The target is 8-oxo-dGTP pyrophosphatase MutT (NUDIX family) from Rhodobacterales.

Target sequence: MKSQVAALCWRMREDRPEILLVTSRDTGRWVIPKGWPIKGKSDPHAALQEAWEEAGVKGEVCADCVGFYAYDKRLKDGSTRPVVVSVFPVAVRKVVDDFPERRQRRRDWVSPEEAARRVDEPELQALLAAFHPPSRATGPDDRT

Starting binder sequence: FITEYDIANLRTVWRLYKRDLDEDVAEELIRRYLGQLARKLARRGGLRSEADIERIAQEGLEEIYRRFRNE

A model of the two together, with the target as the first chain:
């Protein structure tokens, strides 16, 4: 089985980090943008692409994976398989309203603690609760 | 060179491996994570060869398996 990639989209507001969550198309549960690796792209850039498609995010992805989580993916034959997801931080420069999945996704900016409460996966809860902005992120003065 | 933060991340992959994750997937994720740590260490020490990076990552892999096996 292959693994997936995900974007932990963050921004600074009033010296506090916020995390962008989206609703899952299938269940409506709160998740972070995620998808399969993209041929010809690094895993961080595949995660950045998913952040654009699912959340309208423009920003800079950190090349370092900050952790992993798993979920049970339902396959087309009705069975389930565990999928491990590698998580990459994305420093959000802006959020665009006209994005590919805008009619299928809701978005919300929340604190790391609230993000951890909203998602279902235990490892993702831990990653979100412990989130710290990476040192390579762009400065917060570029927010829009 | 492996911090407690990194141990916690790798423990997540190890736990999922024990549940039903494909062994090849789990090892690949651990290797890639250790590779990123090895590249950071090599950059700080001026080592740039892919062979040195791979050797450092392999040493980390062996340490991680030893540690988790004893748990």
């Amino acid at each position: 089985m292959k693994s997936q990639v995900a974007a932990l989209c963050w921004r600074m507001r009033e010296d506090r980090p916020e995390i962008l969550l989206v609703t899952s198309r299938d269940t409506g549960r709160w998740v972070i943008p995620k998808g399969w690796p993209i041929k010809g792209k690094s895993d961080p850039h595949a995660a950045l692409q998913e952040a654009w498609e699912e959340a309208g995010v423009k920003g800079e992805v950190c090349a370092d994976c900050v952790g992993f989580y798993a979920y049970d993916k339902r396959l087309k034959d009705g069975s389930t398989r565990p999928v491990v997801v590698s998580v990459f931080p994305v420093a959000v420069r802006k959020v665009v309203d006209d994005f590919p999945e805008r009619r299928q996704r809701r978005r919300d900016w929340v604190s790391p603690e609230e993000a951890a409460r909203r998602v279902d996966e235990p490892e993702l809860q831990a990653l979100l609760a412990a989130f710290h902005p990476p040192s390579r992120a762009t400065g917060p003065d570029d927010r829009t | 060179f492996i911090t407690e933060y990194d141990i916690a991340n790798l423990r997540t992959v190890w736990r999922l491996y024990k549940r039903d994750l494909d062994e090849d997937v789990a090892e690949e994720l651990i290797r890639r994570y250790l590779g990123q740590l090895a590249r950071k260490l090599a950059r700080r020490g001026g080592l740039r060869s892919e062979a040195d990076i791979e050797r450092i990552a392999q040493e980390g892999l062996e340490e991680i398996y030893r540690r988790f096996r004893n748990e």

All structures and outcomes described here are computed predictions for the binding interface, not measurements.

With the starting binder as the template, what does V13M in its first helix do? The change is predicted to be severely damaging. V13 rests against target F68, whereas the methionine candidate cannot be placed reliably on the target. The longer side chain probably overfills a space suited to valine.

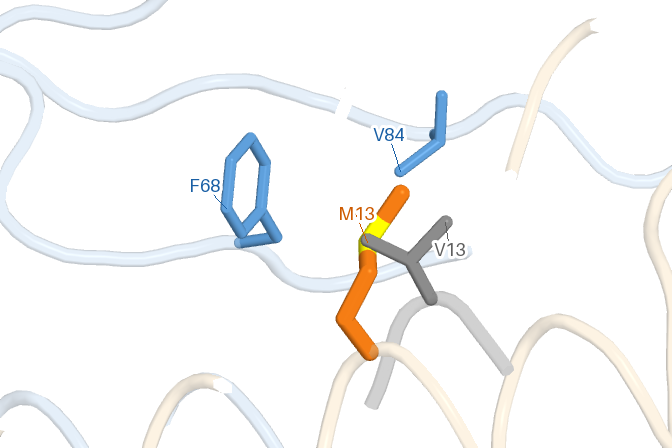
V13M beside target F68 and V84, with the old side chain gray, the new one orange and target residues blue. Here and below, any dashes link polar atoms that lie close in one sampled model; the text goes by what most predictions agree on, which may be fewer bonds.

How does R15Y, in the same helix, fare? Predicted binding is essentially unchanged, and the template stays. R15 forms a salt bridge with target E123, while tyrosine makes no lasting contact, so this charge pair appears dispensable.

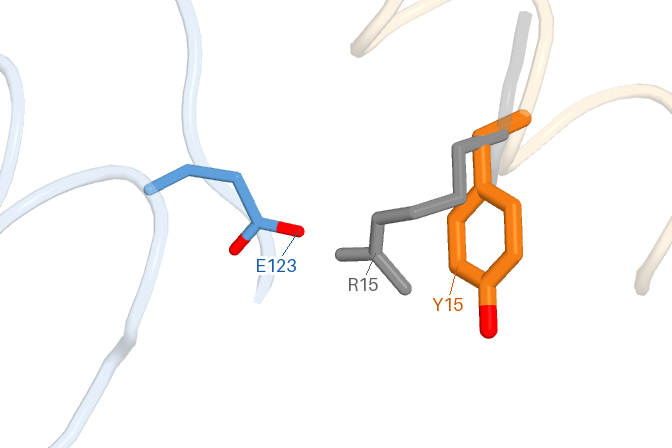
R15Y with target E123.

What about nearby T12K? Predicted affinity decreases sharply. T12 fits against target F68 and E123, and with lysine no convincing bound arrangement emerges. Although lysine could in principle pair with E123, it may be too long and too charged to sit beside the aromatic ring.

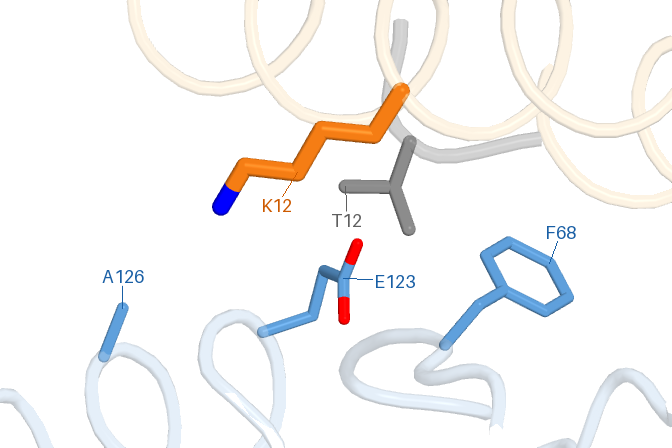
T12K with target F68, E123 and A126.

What happens with L29P in the binder's second helix? This candidate greatly underperforms in silico. L29 touches target S3, F68 and V84, but the proline version finds no dependable position. Proline likely sacrifices that packing and also distorts the helix, since it lacks a backbone hydrogen-bond donor.

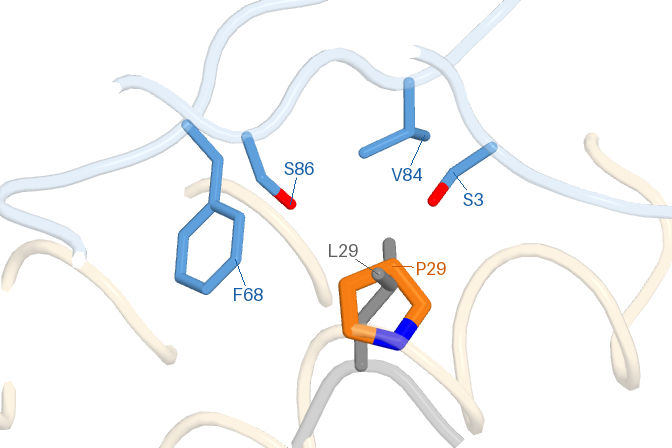
L29P with target S3, F68, V84 and S86.

And L29G? It is predicted to destabilize the complex severely, again leaving the binder's placement uncertain. Glycine has no side chain to cover target F68 and V84 and is also a poor helix former, so either effect could be responsible.

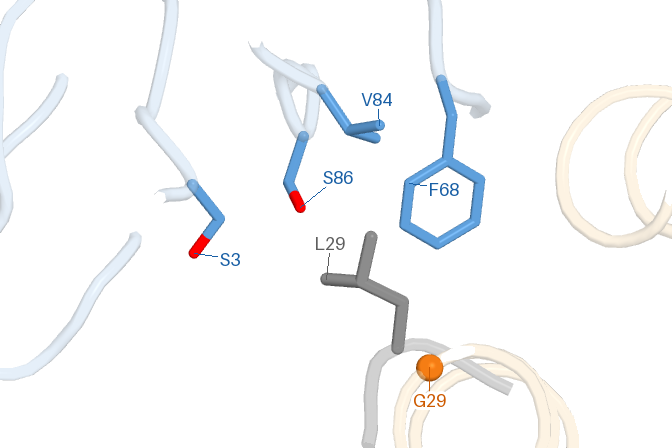
L29G with target S3, F68, V84 and S86.

What follows from N9G in the first helix? Predicted binding is greatly reduced. N9 hydrogen-bonds to the backbone of target V66 and lies against G67 and F68. The glycine candidate has no reliable binding mode, which suggests that this hold on the target strand, or the helix supporting it, matters.

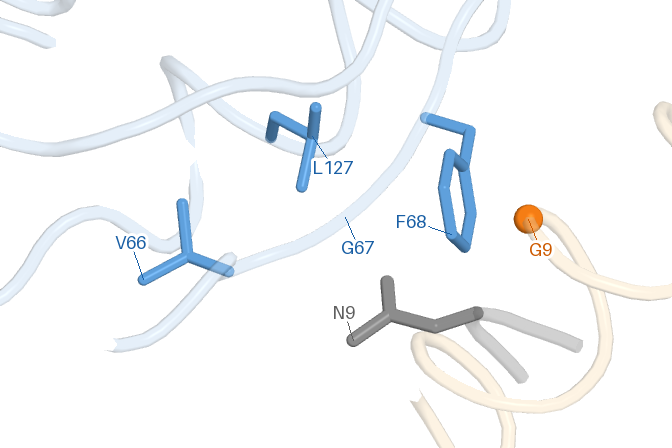
N9G with target V66, G67, F68 and L127.

How does D20I, in the loop after the first helix, compare? Predicted affinity decreases. Both side chains touch target P82, but binder N9, R15 and Y33 lose their respective contacts with target G67, E123 and C65. A bulky, branched residue may constrain the loop and shift the helices.

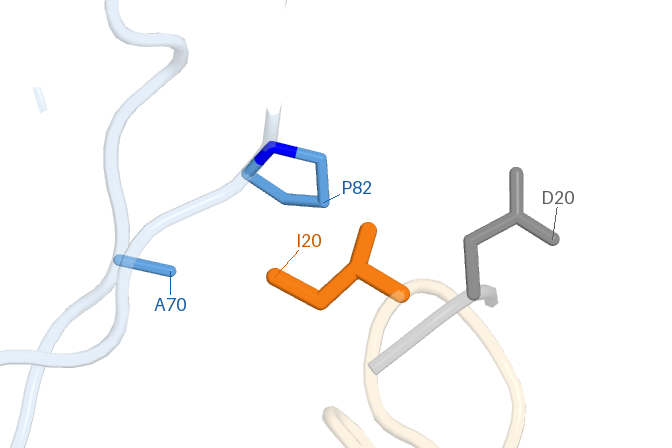
D20I with target A70 and P82.

What is the effect of G45R in the second helix? It is predicted to be advantageous, and this candidate becomes the template. Neither residue has a persistent partner on the target, and binder K40 loses its packing against target D64, so the contacts do not explain the gain. Arginine's greater preference for helices may contribute.

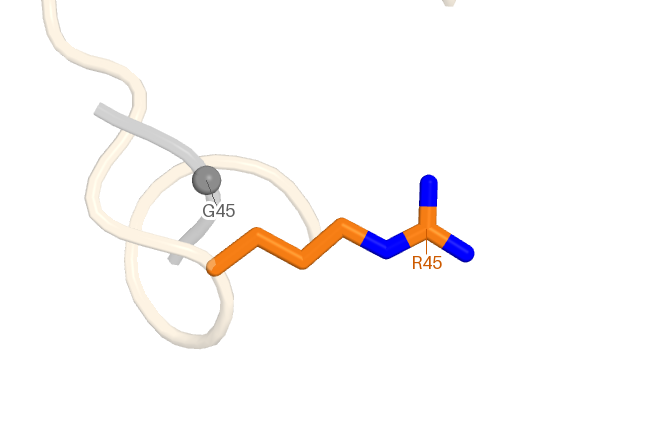
G45R, with no target residue near enough to draw.

Where does Q58E, in the third helix, leave the design? The change is predicted to be tolerated, with no clear gain, and is not kept. Neither glutamine nor glutamate engages the target here, which probably makes the added charge unimportant.

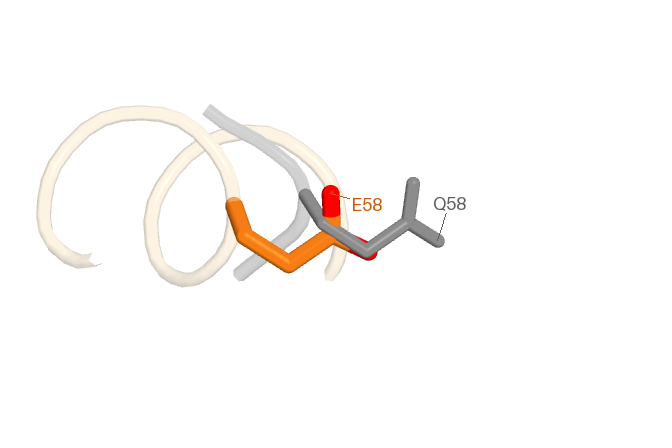
Q58E, with no target residue near enough to draw.

Back in the loop, what does D20G do? Predicted binding is improved, and G20 joins R45 in the template. Glycine gives up aspartate's contact with target P82. Elsewhere, binder Y5 gains packing against target V66, while binder R19 loses a salt bridge to target D72. Taken with D20I, this suggests that backbone freedom here matters more than touching P82.

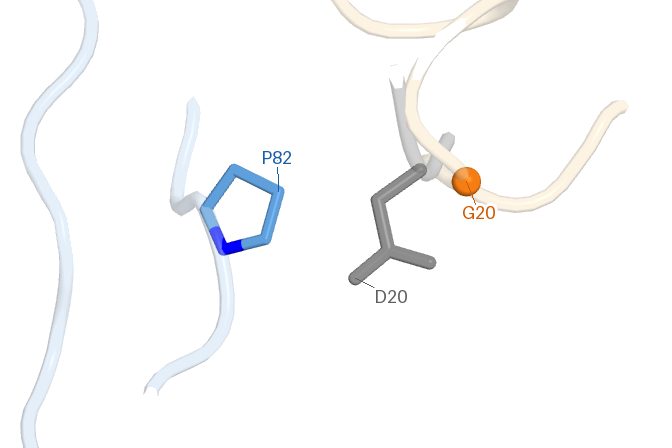
D20G with target P82.

How does L29I measure up? It underperforms in silico, so leucine stays. Isoleucine keeps the contacts with target F68 and V84 but loses S3, while binder K40 regains packing against target D64. Like proline and glycine, though less drastically, isoleucine seems to suit this helical site less well than leucine.

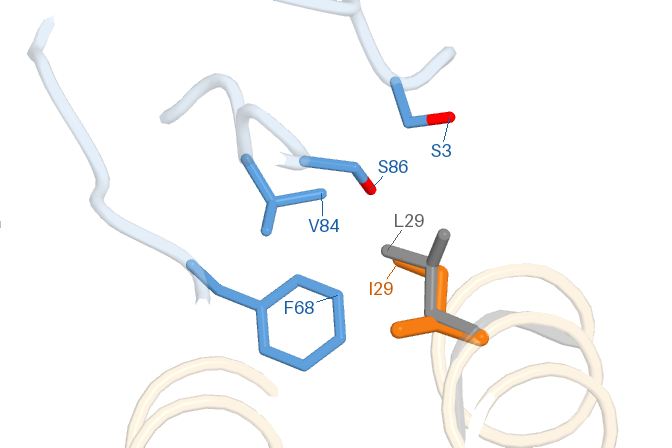
L29I with target S3, F68, V84 and S86.

What comes of L16A in the first helix? Predicted affinity increases greatly, and the change enters the template. Leucine lies against target A70 and V84, whereas alanine meets P82. Binder T12 adds a contact with target Y69, and binder R19 now touches target P82 and recovers its salt bridge with D72. The smaller side chain plausibly lets the helix settle closer.

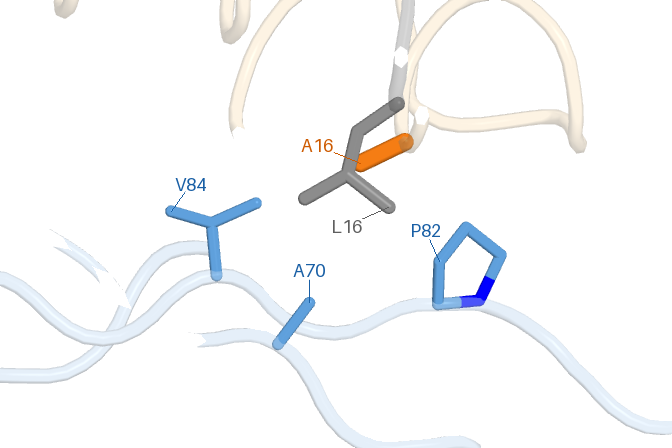
L16A with target A70, P82 and V84.

What does N9Q do to this template? Predicted binding is about unchanged, and N9 is retained. Glutamine still contacts target G67 and F68, but its hydrogen bond goes to the backbone of F68 instead of V66. Unlike glycine, either amide can apparently hold the strand.

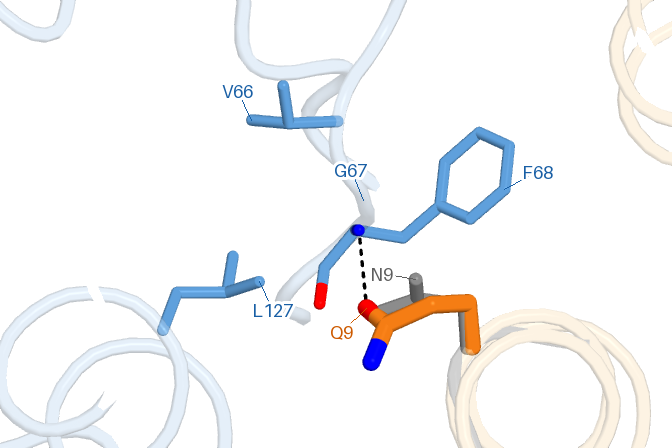
N9Q with target V66, G67, F68 and L127.

How does Y5W, early in the first helix, turn out? It is predicted to be tolerated, without displacing the template. Y5 hydrogen-bonds to the backbone of target V66 and touches L127; tryptophan loses the bond but covers both L127 and A130. Binder N9 and D22 gain hydrogen bonds to the backbones of target F68 and M1, respectively, perhaps balancing the loss.

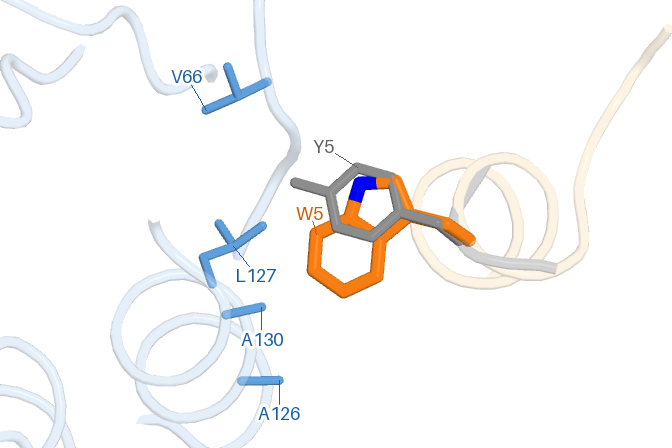
Y5W with target V66, A126, L127 and A130.

And Y33W in the second helix? This candidate roughly matches the template in silico and is not adopted. Tyrosine contacts only target F68, while tryptophan spans C65 through F68. Binder N9 moves its hydrogen bond from target V66 to F68, and binder D22 gains one to target M1. However, binder N9 and L21 lose their packing against target F68 and V84, respectively, so gains and losses may cancel.

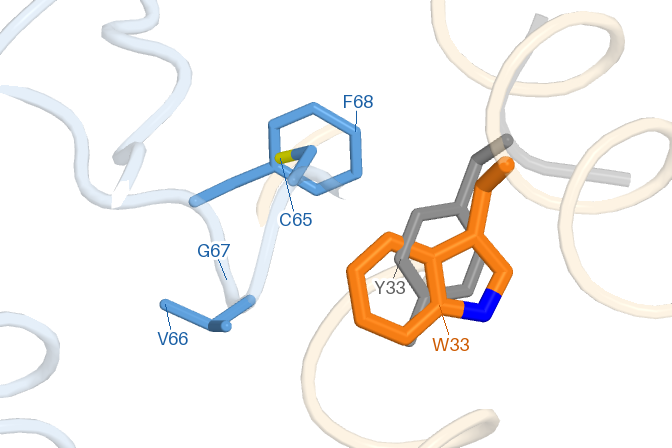
Y33W with target C65, V66, G67 and F68.

What if the change is Y33R instead? Predicted binding is reduced, and tyrosine remains. Arginine keeps the contact with target F68, adds V66 and hydrogen-bonds to the C65 backbone. Binder Y5 and N9 both lose their bonds to target V66, although Y5 gains target A130 and N9 trades packing on target F68 for a backbone bond. An aromatic ring may suit this largely nonpolar patch better than a charge.

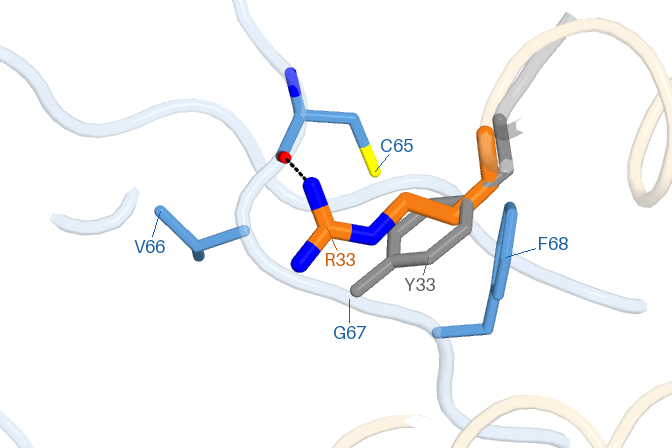
Y33R with target C65, V66, G67 and F68.

What results from Y5F? Predicted affinity holds about steady, and the template keeps Y5. Phenylalanine preserves the contact with target L127 but lacks the hydroxyl to bond with V66, while binder N9 gains a bond to the target F68 backbone. As with Y5W, tyrosine's hydrogen bond looks replaceable.

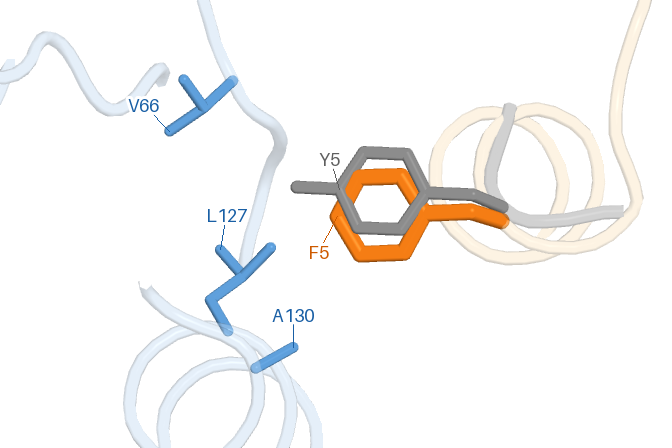
Y5F with target V66, L127 and A130.

The best design overall carries L16A, D20G and G45R, and far outperforms the starting binder in silico.

Its sequence is: FITEYDIANLRTVWRAYKRGLDEDVAEELIRRYLGQLARKLARRRGLRSEADIERIAQEGLEEIYRRFRNE

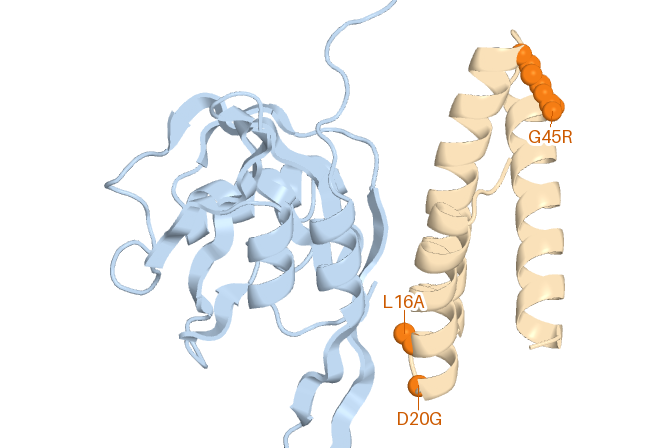
The final complex, with the target pale blue, the binder pale orange and the changes L16A, D20G and G45R as orange spheres.

The predictions favor a binder that surrounds target F68 with closely fitting side chains: compact T12 and V13, leucine at 29, an aromatic ring at 33, and an amide at 9 that hydrogen-bonds to the strand backbone. Any of the three aromatics tried at binder position 5 serves against target L127. Near target P82, small residues are preferred, with alanine at 16 and glycine at 20, and arginine is favored over glycine at 45, away from the interface. Binder R19, D22, R32 and K40 form modelled salt bridges with target D72, R81, D43 and D64, respectively, though no candidate tests them directly. The predictions argue against methionine at 13, lysine at 12, glycine at 9, bulk at 16 or 20, arginine at 33, and replacing L29 with proline, glycine or even isoleucine.